# Nanobody mutations at a mixed polar and nonpolar site on a DUF4286 protein

The site on this DUF4286 domain-containing protein from Xanthomonadaceae places charged side chains among nonpolar ones, across helix, strand and loop. A binder must cover the nonpolar surface while compensating any charged group that it shields from water.

Target sequence: MSAHCAGGVVYEVTLDLDGAIADEYLQWLRAHIAEICALPGFLGADLHETLEPSAPDGRIGLCVQYRLRDRAALEDYLREHAPRLRADGMARFGGRFNASRRVLRTLPR

Starting nanobody (VHH): QLQLVESGGGLVQAGGSMRLSCAASRNVDLTSAGWHRQAPGKQRELVAKIFLSGTYYADSVKGRFTISRDNTKNTVYLQMNSLKVEDTAVYYCAALDWSTGEYYWGQGTQVTVSS

Computed backbone of the complex, before any changes:
């Protein structure tokens, strides 16, 4: 059996930022992504500026898509690491960003 | 090494207009660019930023200042209209290269608004 049809998992974080803090947030976010991607089960991440839907005036949208080996790796992250890492962002930037999250499974081709 | 060079500053009467330019020393995509200013005795403040998806302006300049970008010239502009004495400051161009995380500052250009 040479084909493995089970795809990895994408953990998508959609961010809406106050434009005034965008540069500081982005510099922090790059280090934050690197820390997360060093954890077990992470294969990498892509950082995007959200072009549509458009952010309201004075705000900017970002989107991070983390790739994980499988759902079990994501569940381990959510249990063991996510509370601390979310608290770090809230402590530094609380009130000036919003985050929403979804979990995707990559389908076989 | 990427450098940002501001130009266009000088002396202008209150109510007048002035356009600042910020040219990058090499052909790079300035993903997040902006203008800051520092008046004598005050902290540097963000004036305007431009993103692919939109712009940000400080409340003190909304409706009077417009930021724009010409990627073919690697240049960011700040059009300043209805200038006030309170706009007197050194204006700095700044850019964050999102691909590297490096943040770059220009040397500044003086804007003086006389009454």

All structures and binding effects here are computed rather than measured, and may be mistaken. Numbering is sequential along each chain and follows no antibody scheme. Target residues are labelled as such, and all others belong to the binder.

Initially, S32, K49 and Y103, one from each binding loop (CDR1 to CDR3), converge on target D23. CDR2 also reaches target E49 on a strand, while CDR3 meets the helical target residues L26, Q27 and R30.

## Trial 1: F to Y at position 51, W to L at position 98

Predicted binding improves after these mutations. In CDR2, Y51 keeps the ring's contacts with target A22 and I60 and adds hydrogen bonds to the side chain and backbone of target D23. In CDR3, L98 preserves the tryptophan's contacts and adds packing against target R30. Either change may help, and both enter the running best.

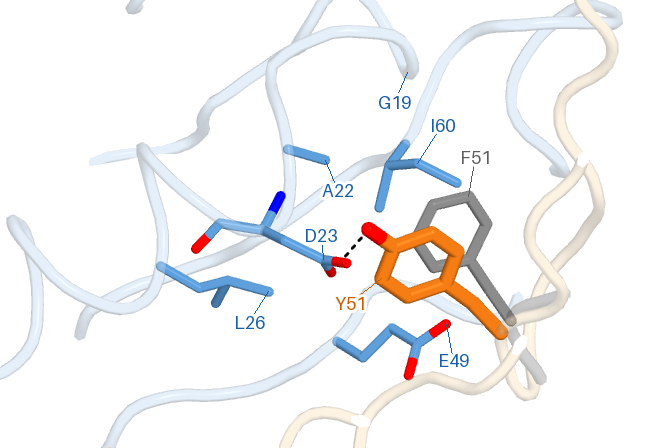
F to Y at position 51 near target A22, D23 and I60, with the old side chain gray, the new one orange and target residues blue. Here and below, any dashes link polar atoms that lie close in one sampled model; some don't hold up in repeat predictions, and the text doesn't count them.

## Trial 2: A to V at position 33, L to P at position 52, L to F at position 98

This mutant is classed as reducing predicted affinity. Proline has no amide hydrogen, and position 52 loses its backbone hydrogen bond to target E49. F98 shifts packing from target R30 to E49, while V33 makes no lasting contact. Y51 also loses its bond to the target D23 backbone.

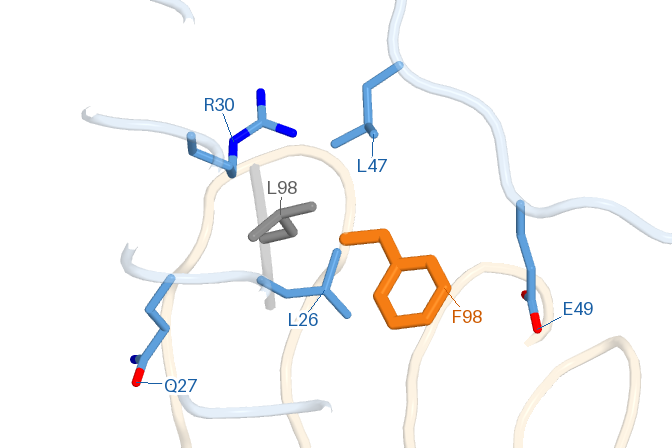
L to F at position 98 near target L26, R30 and E49.

## Trial 3: S to N at position 32, Y to L at position 51

As modeled, this pair appears to impair binding severely, and no reliable pose emerges. S32 and Y51 both hydrogen-bond to target D23 in the running best. Leucine's side chain cannot, and asparagine may be too long to replace serine.

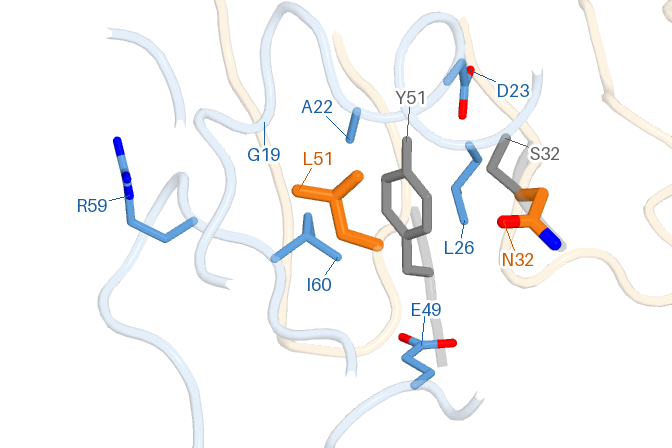
Both mutations, at positions 32 and 51, overlaid on the earlier pose near target D23 and I60.

## Trial 4: Y to R at position 56, L to H at position 96

Computed binding deteriorates sharply, leaving the binder's placement uncertain. Y56 ordinarily covers target G19 and A20, and L96 lies against target D23, L26 and Q27. More polar replacements plausibly suit these packing roles poorly.

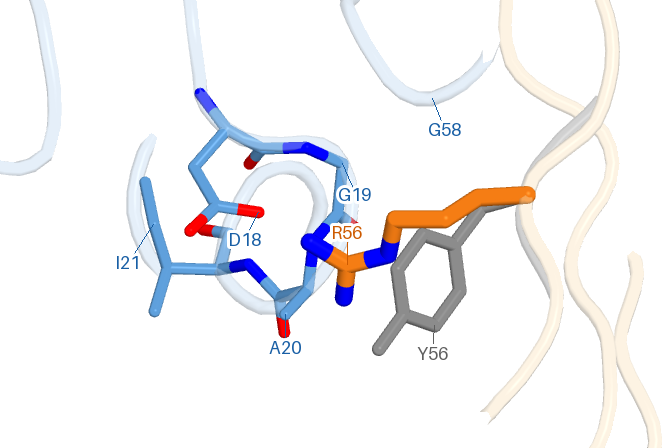
Y to R at position 56, overlaid on the earlier pose near target G19 and A20.

## Trial 5: L to Y at position 52, L to Q at position 98, S to Y at position 99

The prediction classes this mutant as strongly affinity-reducing, with no dependable structure. Glutamine may weaken the nonpolar contact of L98 with target L26, and the tyrosines may crowd target E49 and R30, where L52 and S99 form backbone hydrogen bonds.

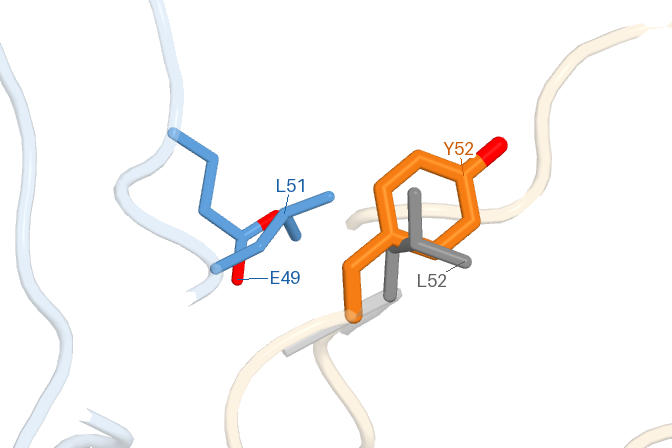
L to Y at position 52 near target E49 and L51.

## Trial 6: L to I at position 52, S to N at position 53, L to N at position 96

These mutations appear to impair modeled binding greatly, and their contacts are unresolved. In the running best, S53 holds target E49 through both backbone and side chain. Asparagine could disturb that geometry, and at position 96 it removes nonpolar surface facing the target helix.

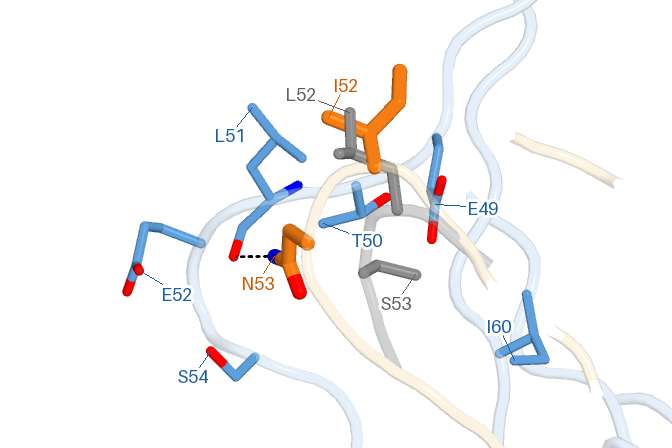
L to I at position 52 and S to N at position 53 near target E49 and L51.

## Trial 7: L to W at position 52, Y to T at position 56

Predicted binding falls steeply, with no settled pose. Tryptophan may be too bulky where L52 meets target L51, and threonine too short to replace the ring over target G19 and A20.

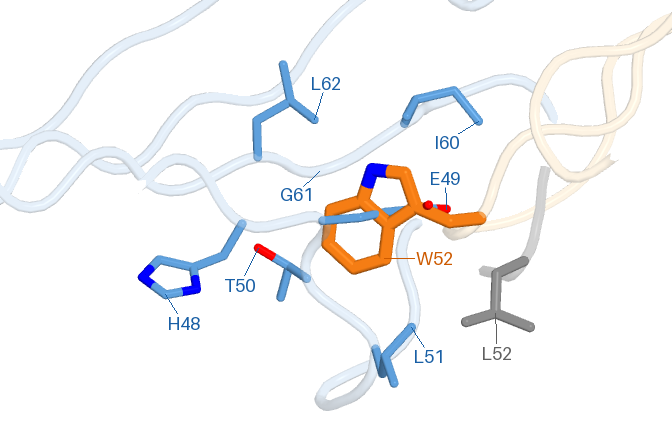
L to W at position 52, overlaid on the earlier pose near target E49 and L51.

## Trial 8: L to D at position 96, L to V at position 98

This mutant ranks far lower in expected affinity and cannot be placed reliably. Aspartate would bring negative charge to where L96 touches target D23, suggesting repulsion. Valine shortens the side chain reaching target L26 and R30.

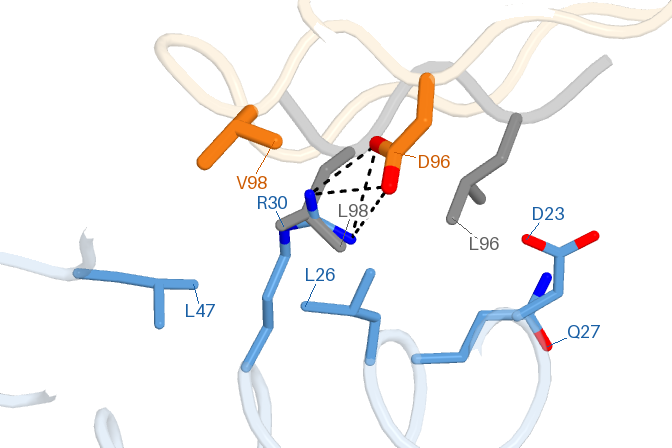
L to D at position 96 and L to V at position 98 near target D23, L26 and R30.

## Trial 9: S to A at position 32, L to V at position 52, L to M at position 96

The modeled effect is a large impairment of binding. A32 lacks the hydroxyl that bonds to target D23, and V52 no longer reaches target L51. M96 retains the leucine's contacts, but nearby L98 loses its packing and S99 its bond to target R30, suggesting a loosened CDR3.

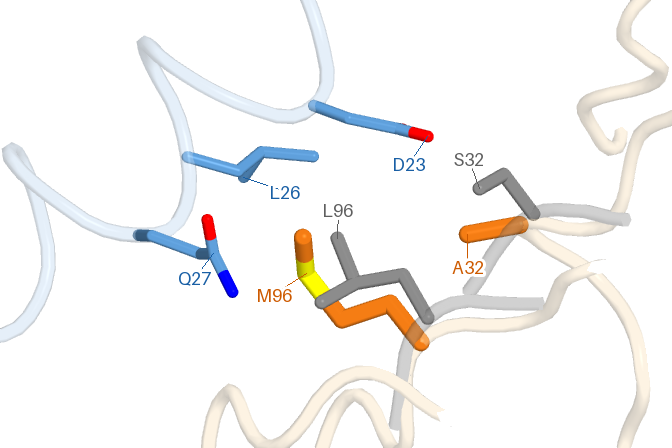
S to A at position 32 and L to M at position 96 near target D23, L26 and Q27.

## Trial 10: Y to N at position 51, L to Y at position 52

Computed binding worsens greatly, and no trustworthy pose results. Asparagine is probably too short to bridge target I60 and D23 as Y51 does, while Y52 adds bulk beside target E49.

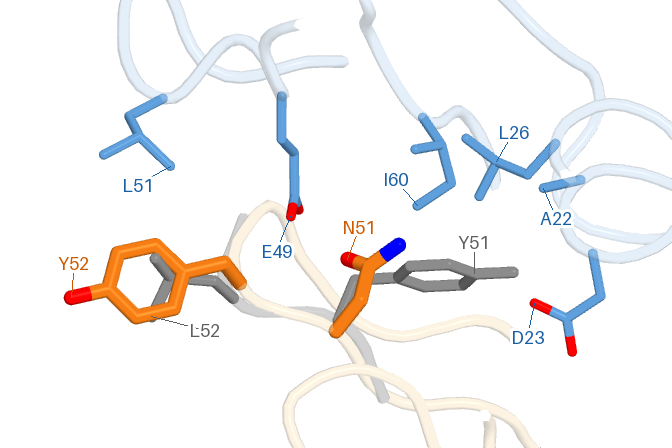
Both mutations, at positions 51 and 52, overlaid on the earlier pose near target D23, E49 and I60.

## Trial 11: L to F at position 52, S to T at position 99, T to S at position 100

The predicted classification is strongly affinity-reducing. F52 rests against target E49 and L51 but loses the leucine's backbone hydrogen bond. Target R30 loses its bond to position 99, its packing with L98 and its faint contact with position 100, so both loops may contribute.

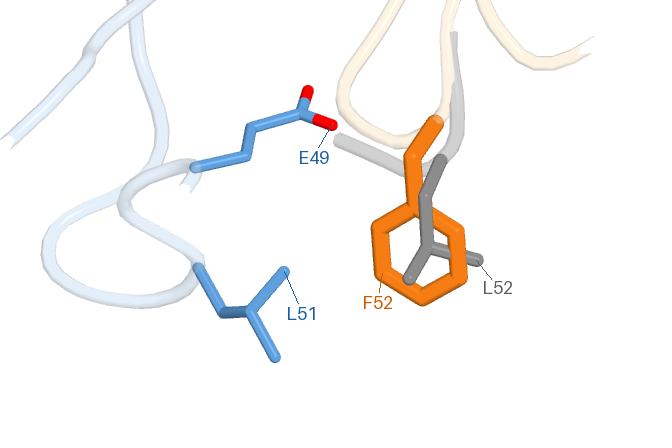
L to F at position 52 near target E49 and L51.

## Trial 12: T to K at position 31, Y to F at position 51, L to W at position 98

In the model, this combination appears to weaken binding greatly. Restoring F51 and W98 removes their positions' hydrogen bonds to target D23 and contacts with target R30, respectively. T31 grazes target L26, whereas K31 finds no stable partner. A new backbone bond between T55 and target G58 evidently fails to compensate.

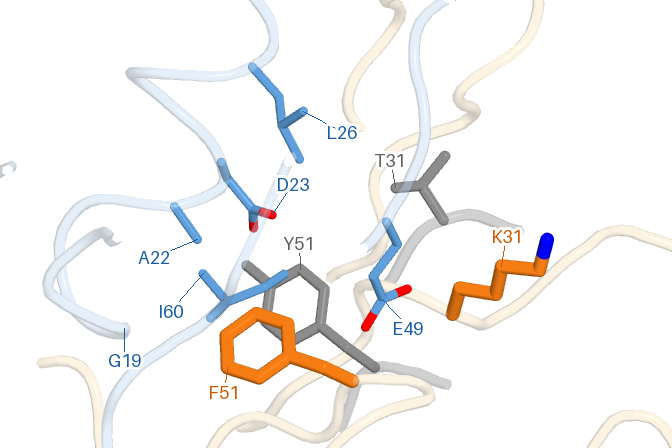
T to K at position 31 and Y to F at position 51 near target D23 and L26.

## Trial 13: Y to A at position 56, S to T at position 99

Expected binding drops sharply, and the pose is undetermined. Alanine removes the ring covering target G19 and A20, while branched threonine may disturb the backbone bond from S99 to target R30.

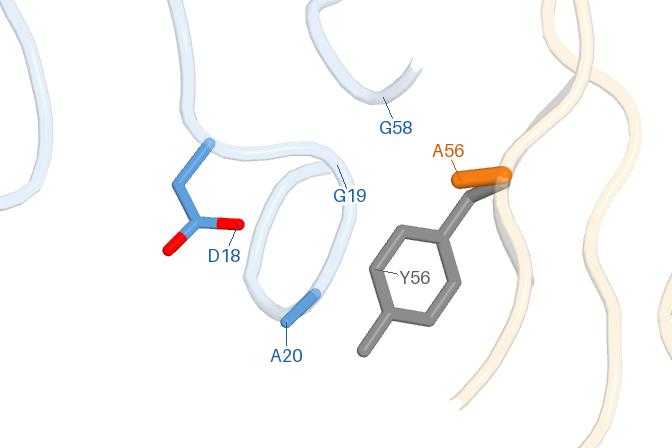
Y to A at position 56, overlaid on the earlier pose near target G19 and A20.

## Trial 14: T to V at position 31, L to P at position 52, G to S at position 54

This mutant is predicted to be affinity-enhancing and becomes the running best. Unlike glycine, S54 hydrogen-bonds to target E49 through both backbone and side chain, apparently replacing bonds lost from position 52 and the S53 side chain. This may explain why proline is tolerated here, in contrast to trial 2.

V31, like threonine, only grazes target L26. Y51 gains packing there but loses its bond to the target D23 backbone, and Y56 reaches target G58.

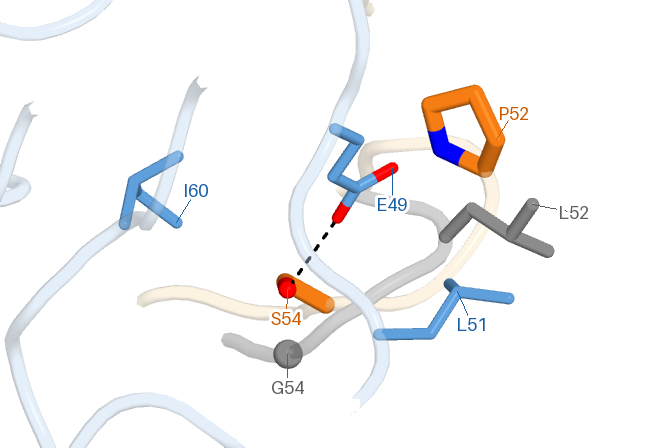
L to P at position 52 and G to S at position 54 near target E49 and L51.

## Trial 15: Y to R at position 51, T to K at position 100, Y to L at position 103

Modeled together, these mutations appear to impair binding severely and yield no credible pose. Both tyrosines that hydrogen-bond to target D23 disappear, and K100 may repel target R30. Arginine's potential attraction to target D23 seems insufficient to compensate.

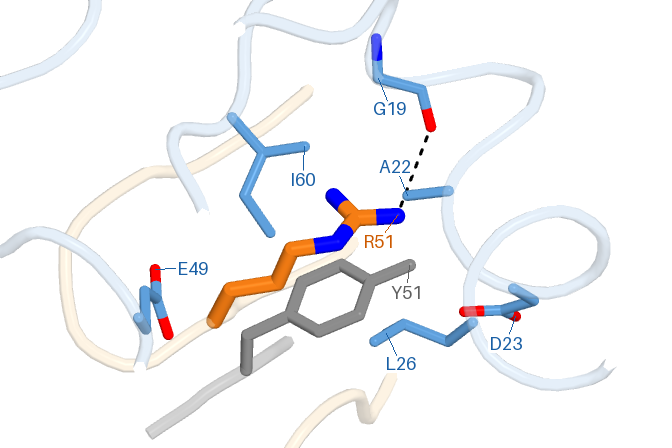
Y to R at position 51 near target D23, L26 and I60.

## Trial 16: V to F at position 31, L to V at position 98

Predicted binding deteriorates greatly. F31 packs against target L26 and L62, but Y51 loses contact with target L26 and S54 its bonds to target E49, although S53 regains one. The larger ring may displace CDR2. V98 also gives up packing against target R30.

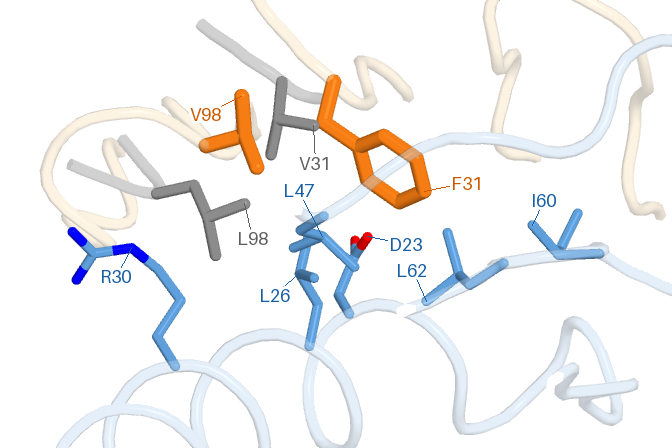
V to F at position 31 and L to V at position 98 near target L26, R30 and L62.

## Trial 17: S to V at position 32, S to T at position 54, S to Y at position 99

The computed classification is strongly affinity-reducing, without a reliable pose. Valine cannot reproduce the S32 hydrogen bond to target D23. The other replacements may crowd sites where small serines bond to target E49 and R30.

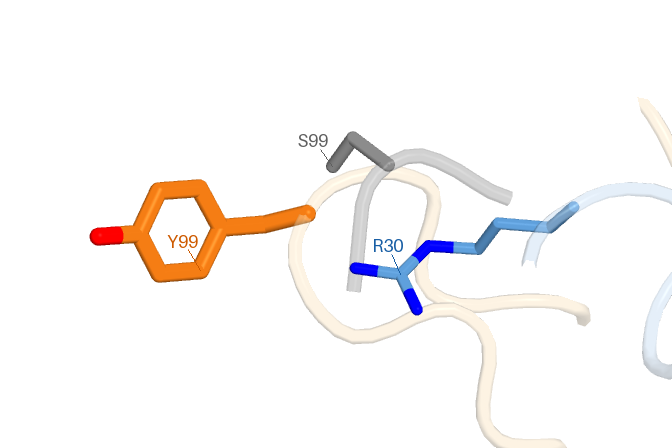
S to Y at position 99, overlaid on the earlier pose near target R30.

## Trial 18: L to I at position 30, A to T at position 33, Y to F at position 56

These mutations appear to enhance modeled binding, and all enter the running best. F56 keeps the contacts with target G19, A20 and G58, so the hydroxyl seems dispensable. Positions 30 and 33 make no steady target contact before or after, though V31 now packs against target L26 and L98 loses packing against target R30. The contacts do not clearly explain the gain.

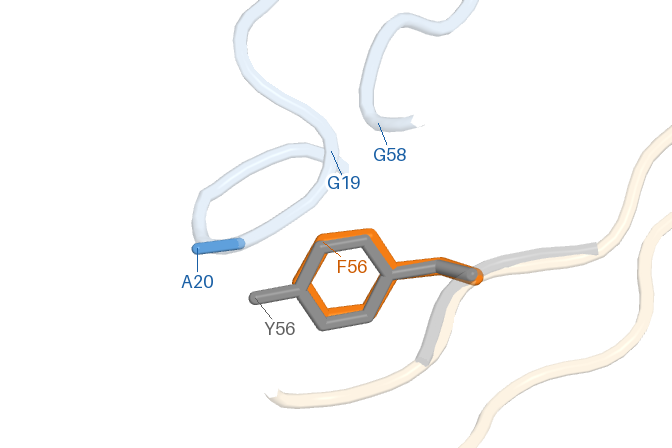
Y to F at position 56 near target G19, A20 and G58.

## Trial 19: S to R at position 53, F to L at position 56, Y to R at position 103

Predicted binding declines steeply, leaving no dependable pose. The arginines could complement target E49 and D23 in charge, but may fit poorly where S53 and Y103 form hydrogen bonds. Leucine also removes the flat ring lying against the target loops.

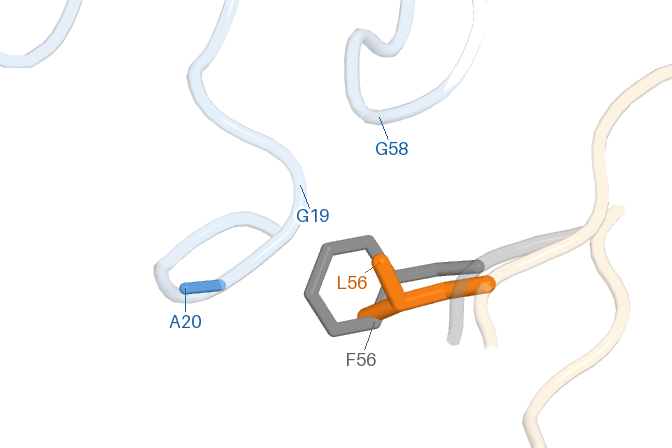
F to L at position 56 near target G19, A20 and G58.

## The resulting design and the target's preferences

The overall best design combines the mutations of trials 1, 14 and 18 and is predicted to bind far better than the start. Its confidently modeled interface also includes backbone hydrogen bonds from T100 to target R30 and from G101 to target Q27.

Final sequence: QLQLVESGGGLVQAGGSMRLSCAASRNVDIVSTGWHRQAPGKQRELVAKIYPSSTFYADSVKGRFTISRDNTKNTVYLQMNSLKVEDTAVYYCAALDLSTGEYYWGQGTQVTVSS

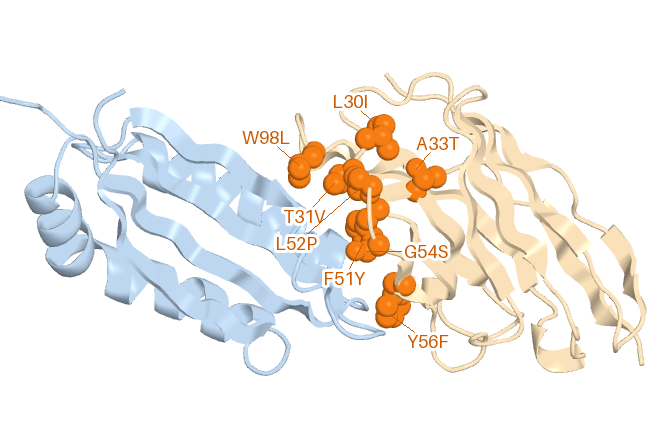
The final complex, with the target pale blue, the binder pale orange and side chains that differ from the start as orange spheres.

The predictions favor surrounding target D23 with hydroxyls from S32, Y51 and Y103 and a salt bridge from K49. They favor small serines at positions 53 and 54 for target E49, an aromatic ring at 56 for the target loops, and leucines at 96 and 98 against the target helix. A compact residue at 31 suits target L26, and serine at 99 supports backbone bonding to target R30.

Because mutations always occur in groups, individual preferences remain inferences. The predictions disfavor removing the hydroxyls around target D23, placing aromatics at 52, enlarging 99, making 96 polar or losing the ring at 56. Despite the site's acidic residues, every variant that adds lysine or arginine is predicted to bind far worse, which points toward well-placed neutral hydrogen-bond donors backed by close nonpolar packing.